# Side-chain swaps in a minibinder against dihydrofolate reductase

The target was dihydrofolate reductase from Betaproteobacteria.

Target sequence: MDIAIIAAVGQNGVIGIENRLPWSLPEDLKNFKALTMGSPMLMGRKTFESLPGLLPGRPHWVITRNAEWHAMGATAFLSLESALNEAAKAGLEKLFIIGGGEIYTRSLPLVNTLYLTEVGLSPVGDAYFPVFDRAEWQEVARLPQQSAKGIEFSYVEYRRI

Starting binder: QEEKERILSFTYEENSPFGRVKKKIELRVKGDTVDVYEERTFKEPGESEPTETPIYKRLTKEEFLEELREVEKGRSSYFSKKLPKEKIEELLKN

Structure prediction before any mutation:
């Protein structure tokens, strides 16, 4: 089973501010959709609540410490471990971890793939992608891009060595 | 009386990281209970038609007030700064 993190990360490590992305990159949204389509998305409760609604064709798996929490169209888990155990039981081919920062930090030791959009900006933020040891990861693809508005970014794939 | 249900409905649009979203929200307040009914309409890039997502949440007045405070601090993951705060405050006072 491929357990992957997907994230857009600024040059300064920023992934968010006030539960929002600190940039607007429609190109990255198309890439996100293409990568995740047909696979479960695992996320923290705050990330789920910040979505514009349910994203079609992708099961929404939500980690929350609140056993009473529920939302239509979402599957709740009390822990990252229970969500991963369920994915293994179901025989899933792929699972995407889509944030936020706490979930990225806790999942990083457990994933085998990183799909990072490395954004050429250093905006102000309050959430950060965890530092990872580049020696433990092989860069297997890098596709430089420029947005319609001139923002430079790259789609980068890392595989755990 | 405090048992009478009071209702406030409003609509707003905002840009999200996943696309522009239209939110129709109805708050129903009865006693200590705030029922939040929401319909989000959004169109993912590459789609020809928008999708609609219904959302329901039941809060106590205290929980709802705390979430409003988080909105003002920019820390709410659920509600937006575009909420009609004055109308909501009137709704909760009565």
């Amino acid at each position: 089973m491929d357990i992957a993190i997907i994230a857009a990360v600024g040059q300064n490590g920023v992934i968010g501010i006030e539960n929002r992305l600190p940039w607007s990159l429609p190109e990255d949204l198309k890439n996100f959709k293409a990568l995740t389509m047909g696979s479960p998305m695992l996320m923290g409760r705050k990330t789920f609540e910040s979505l514009p609604g349910l994203l079609p064709g992708r099961p929404h798996w939500v980690i929350t410490r609140n056993a009473e929490w529920h939302a239509m169209g979402a599957t709740a888990f009390l822990s990252l471990e229970s969500a991963l155990n369920e994915a293994a039981k179901a025989g899933l081919e792929k699972l995407f971890i889509i944030g936020g920062g706490e979930i990225y930090t806790r999942s990083l030791p457990l994933v085998n793939t990183l799909y990072l959009t490395e954004v050429g900006l250093s905006p102000v933020g309050d959430a950060y992608f965890p530092v990872f040891d580049r020696a433990e990861w092989q860069e297997v693809a890098r596709l430089p891009q420029q947005s319609a508005k001139g923002i430079e970014f790259s789609y980068v794939e890392y595989r755990r060595i | 009386q405090e048992e009478k249900e009071r209702i406030l409905s409003f609509t707003y649009e905002e840009n999200s990281p996943f696309g522009r979203v239209k939110k129709k929200i109805e708050l129903r307040v009865k006693g200590d209970t705030v029922d939040v009914y929401e319909e989000r309409t959004f169109k993912e890039p590459g789609e020809s038609e928008p999708t609609e997502t219904p959302i329901y949440k039941r809060l106590t007045k205290e929980e709802f007030l705390e979430e409003l405070r988080e909105v003002e601090k920019g820390r709410s993951s659920y509600f937006s700064k575009k909420l009609p705060k004055e109308k909501i405050e009137e709704l909760l006072k009565n």

All structures and binding effects described here were computed, and would need experiments to confirm them.

## F42L and P45R

The first variant combined F42L with P45R and was predicted to be damaging. In the starting binder, F42 lay on strand 3 against target P52 and L55, while loop residue P45 touched target L29 and K30 and hydrogen-bonded through its backbone to target K33. The variant could not be placed reliably, so a cost from losing the aromatic ring or the rigid proline was only an inference. The starting binder remained the parent.

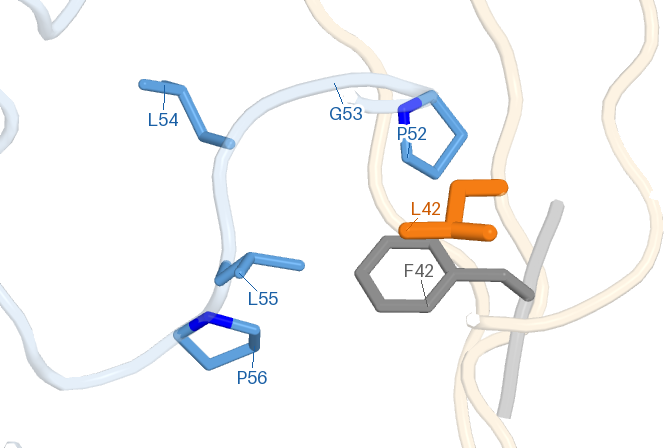
F42L beside target P52, L55 and P56, with the old side chain gray, the new one orange and target residues blue. Dashes in these pictures mark polar contacts in a single prediction; the text counts only contacts that most of the models share.

## R40K and T53I

Pairing R40K with T53I brought a large predicted loss and was rejected. In the parent, these strand residues hydrogen-bonded to the target's backbone, R40 at E49 and L51, and T53 at L54. Lysine has less reach and fewer hydrogen-bond donors than arginine, and isoleucine lacks a hydroxyl. Either swap could have broken those bonds, although no dependable model showed it.

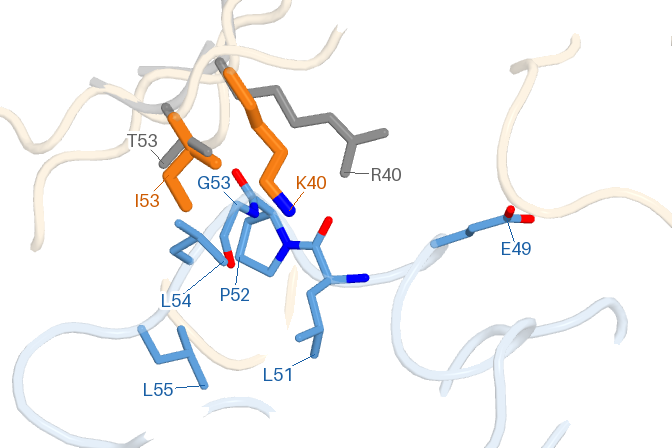
R40K and T53I, overlaid on the parent's pose, near target E49, L51 and L54.

## S16T

The single swap S16T was predicted to be advantageous. Serine and threonine alike only grazed target P52 from strand 1, but contacts appeared elsewhere: binder R40 met target E49, and binder E44 and E47 met target P56. Threonine favors strand conformations, so it may have helped by steadying the binder's sheet. This variant became the parent.

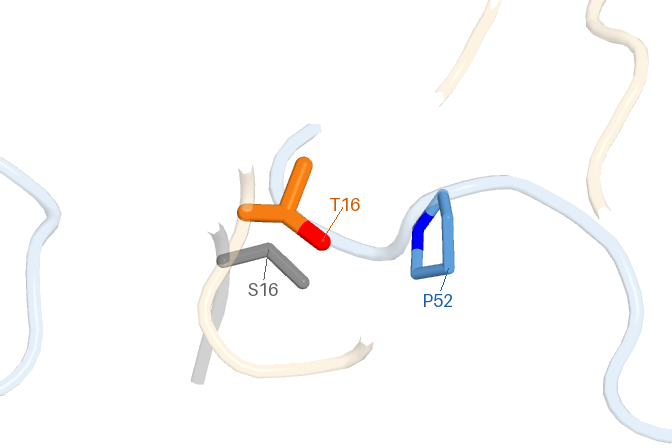
S16T beside target P52.

## P17R and S76L

Together, P17R and S76L were expected to reduce affinity sharply. Both sat in loops, where P17 had rested against target L21 and S76 had brushed target N19. Removing proline may have loosened its loop, but the variant's placement was too uncertain to assign a cause. The parent was retained.

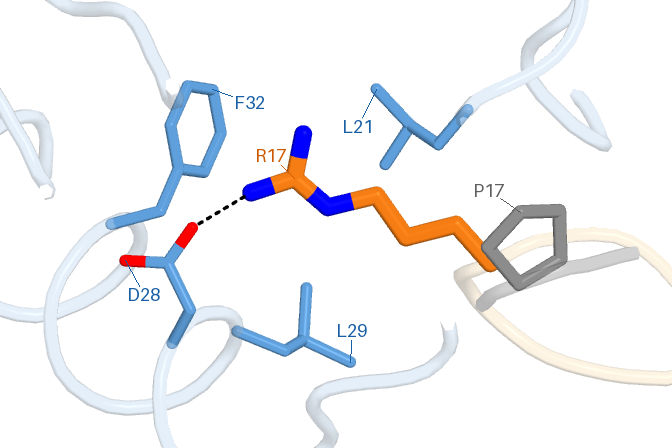
P17R near target L21, D28, L29 and F32.

## T51Y and S77Y

The swaps T51Y and S77Y were predicted to be strongly damaging and were discarded. T51, on strand 4, had touched target L54, while loop residue S77 had touched target N19 and K46 and hydrogen-bonded to target E49. Tyrosine may have been too bulky at either site, though the modelled complex was not reliable enough to tell.

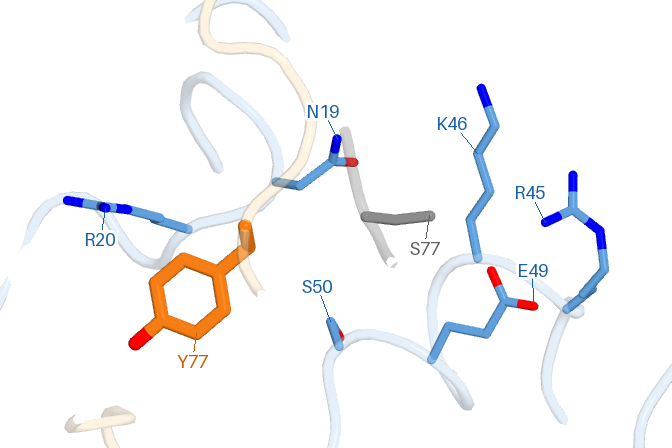
S77Y, superimposed on the parent's pose, near target N19, K46 and E49.

## T16F and R58H

A large predicted loss followed T16F with R58H, and neither was kept. T16 had lain at the edge of target P52, and R58, on strand 4, against target E68. With no trustworthy placement of the variant, two explanations stayed open: phenylalanine crowded a site suited to small residues, or the shorter, mostly neutral histidine made a poorer neighbor for the glutamate.

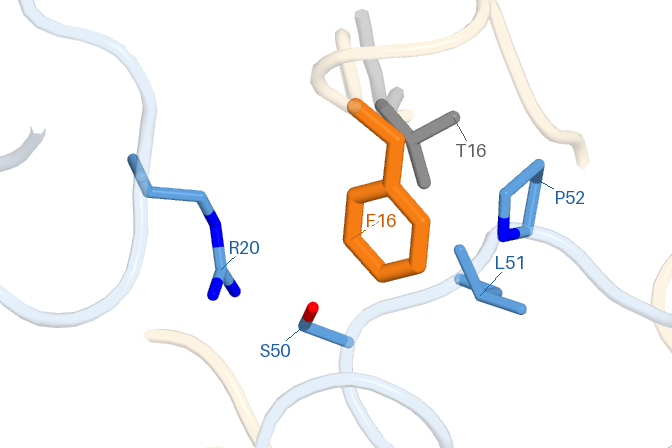
T16F near target R20, S50, L51 and P52.

## E52V and S76L

Combining E52V with S76L was expected to enhance affinity. The contacts did not explain this: position 52 had no lasting target partner before or after, and L76 lost serine's marginal touch on target N19. Valine may have stabilized strand 4, but neither swap was tested alone. Both passed into the parent, and the result suggested that P17R had been the liability in the earlier pairing with S76L.

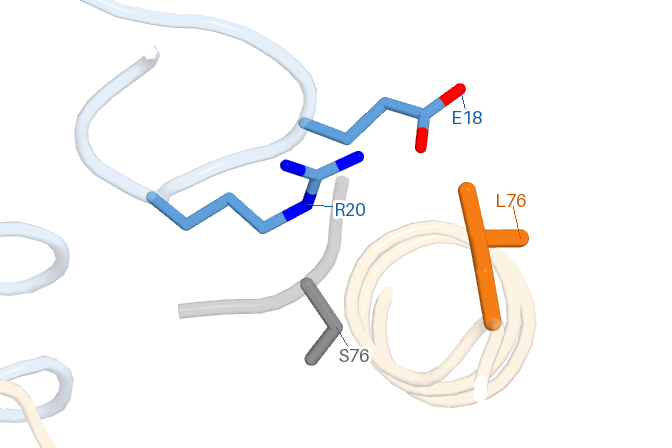
S76L near target E18 and R20, with the old binder overlaid on the new pose.

## P17G and F18G

The variant carrying P17G and F18G was predicted to be severely damaging. In the parent, loop residue F18 sat among target L29, L51, P52 and L55, with P17 against target L21. G18 made no persistent contact, and G17 only skimmed target L29. Binder T53 also lost its contact with target G53 and its hydrogen bond to target L54. Uncovering a hydrophobic patch and making the loop more flexible probably both contributed. The parent stood.

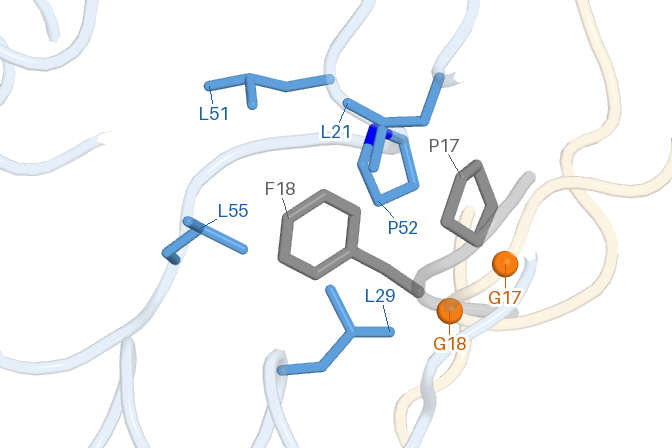
P17G and F18G with target L21, L29, L51, P52 and L55.

## F42L and E44V

F42L with E44V gave a predicted loss and was set aside. Leucine preserved the contact of F42 with target P52. In the adjoining loop, valine still touched target P56 but gave up the glutamate's salt bridge to target R58 and its contact with target K33. Binder P17 also slipped from target L21. The missing charge was a plausible cause, although F42L had now appeared in two unfavorable variants and could not be cleared.

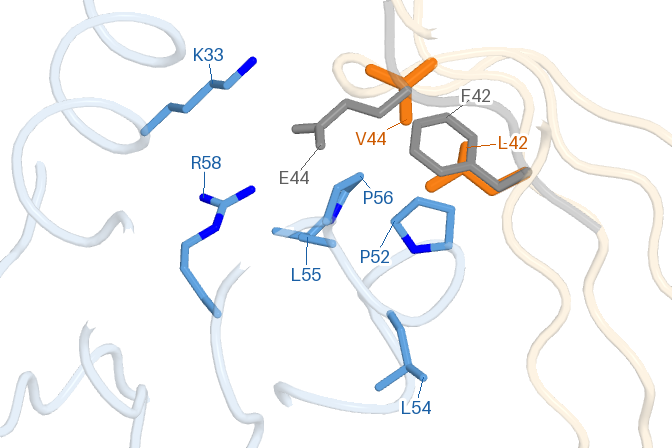
F42L and E44V with target K33, P52, P56 and R58.

## P54L and S77D

A predicted gain came from P54L with S77D. On strand 4, the new leucine lay against target M72 and kept the backbone hydrogen bond to it, as proline had. Position 77 had no sustained contact in either parent or variant, and binder I55 lost its contact with target A71. The contacts thus offered no clear explanation, though leucine generally fits a strand better than proline. Both swaps were carried forward.

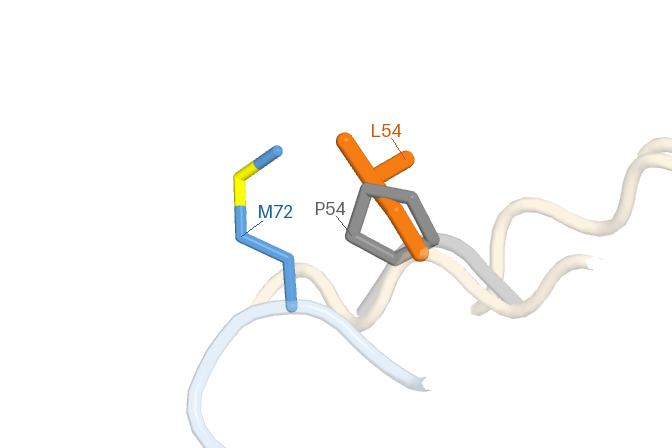
P54L beside target M72.

## K23A and T51V

K23A and T51V together were expected to reduce affinity greatly, and the parent was kept. Position 23, on strand 2, had no stable target contact with either side chain, while position 51 moved from target L54 to target P56. Binder F42 and R75 gained contacts, but binder E47 left target P56, and target E68 lost both its contact with binder Y56 and its backbone hydrogen bond with binder R58. This suggested a shifted interface with weaker pairing along strand 4.

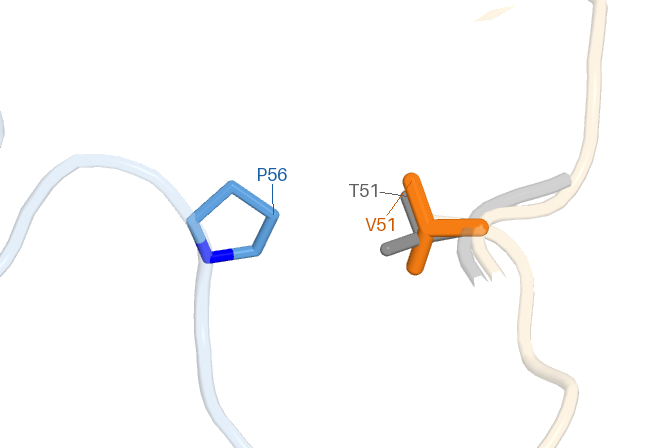
T51V beside target P56, with the old binder superimposed on the new pose.

## E14R and P17R

Introducing E14R and P17R produced a large predicted loss. R17 touched target L21 and formed a salt bridge with target D28, where the parent's proline had made only glancing contacts. However, R14 on strand 1 brought a positive charge near target R20. Binder E44 also lost contact with target K33, and binder Y56 and R58 again lost interactions with target E68. Repulsion or altered loop geometry may have outweighed the new salt bridge. Neither swap was adopted.

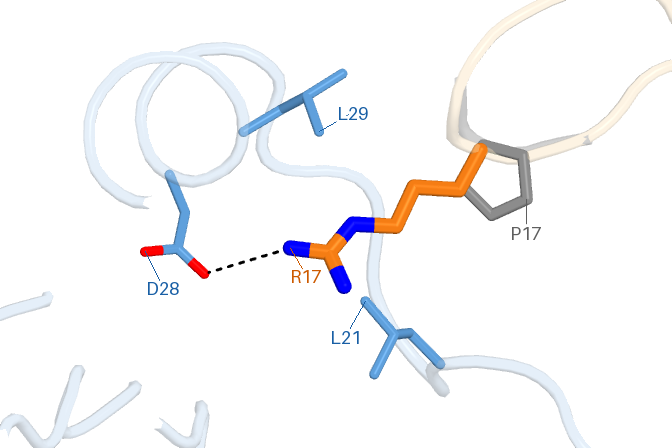
P17R with target L21, D28 and L29.

## T51V and R75K

T51V with R75K was predicted to be tolerated, with no clear benefit, so the parent stayed. Valine again touched target P56 in place of target L54, and helix position 75 had no regular partner as either arginine or lysine. The comparison pointed to K23A, alone or in combination, as the source of the earlier loss with T51V, perhaps through the binder's own fold.

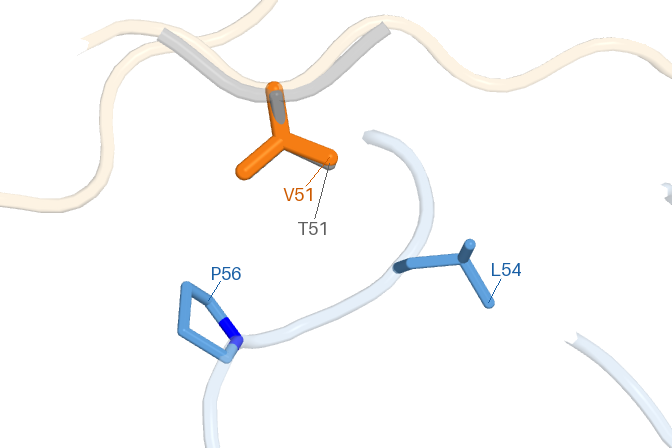
T51V with target L54 and P56.

## R20P and R75K

Predicted affinity was essentially unchanged by the binder swaps R20P and R75K. Position 20, on strand 2, made no lasting target contact in either form. K75 now touched target R20, but a contact between two basic residues would be expected to offer little. The swaps were not retained.

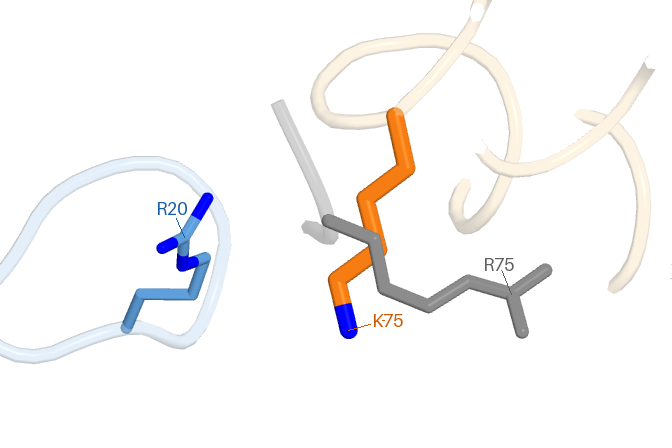
R75K beside target R20, with the old binder overlaid on the new pose.

## P45D and E70S

The pair P45D and E70S was predicted to be neutral and did not replace the parent. Aspartate kept the hydrogen bond to target K33, consistent with that bond coming from the binder's backbone. On the helix, E70S exchanged a salt bridge with target K46 for a hydrogen bond to target N19, possibly an even trade.

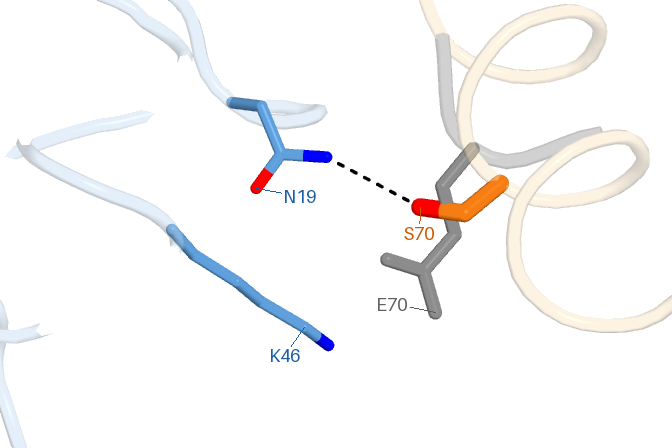
E70S with target N19 and K46.

## The resulting binder

The best design carried S16T, E52V, P54L, S76L and S77D, and represented a large predicted gain over the start.

Final binder: QEEKERILSFTYEENTPFGRVKKKIELRVKGDTVDVYEERTFKEPGESEPTVTLIYKRLTKEEFLEELREVEKGRLDYFSKKLPKEKIEELLKN

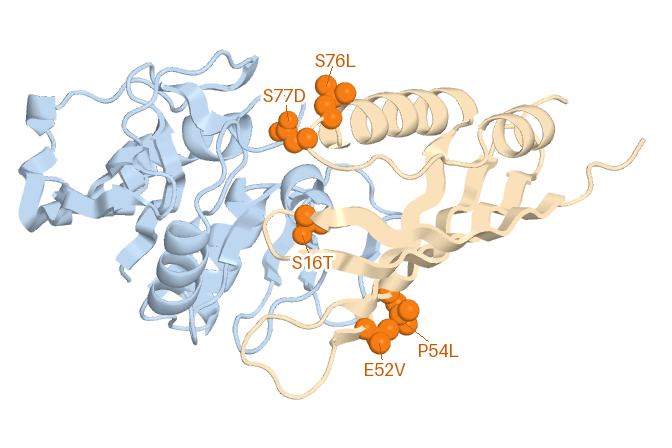
The final complex, with the target pale blue, the binder pale orange and side chains that differ from the start as orange spheres.

## What the target asked of a binder

The predictions favored hydrophobic cover around target P52, with binder F18 also reaching target L29, L51 and L55, and binder V21 and F42 alongside. They favored hydrogen-bond donors for the neighboring target backbone, as supplied by binder R40 and T53, and acidic residues facing target K33 and R58, as supplied by binder E44 and E47. Most of this evidence came from paired swaps or modelled contacts, so individual contributions remained inferences.

The final model also paired the backbone of binder L54, Y56 and R58 with target M72, H70 and E68, and set binder I55 against target F48 and W69. Salt bridges joined binder K57, E67 and E70 to target E49, R45 and K46, respectively, although the last appeared replaceable.

Every predicted gain preserved the central side chains and included a swap to a better strand-forming residue, suggesting that support for the sheet mattered. The predictions disfavored variants that stripped the loop at binder positions 17 and 18 to glycine, put arginine at 17, replaced the polar groups at 40, 44 and 53, added aromatic bulk at 16, 51 and 77, or placed arginine at 14 near target R20.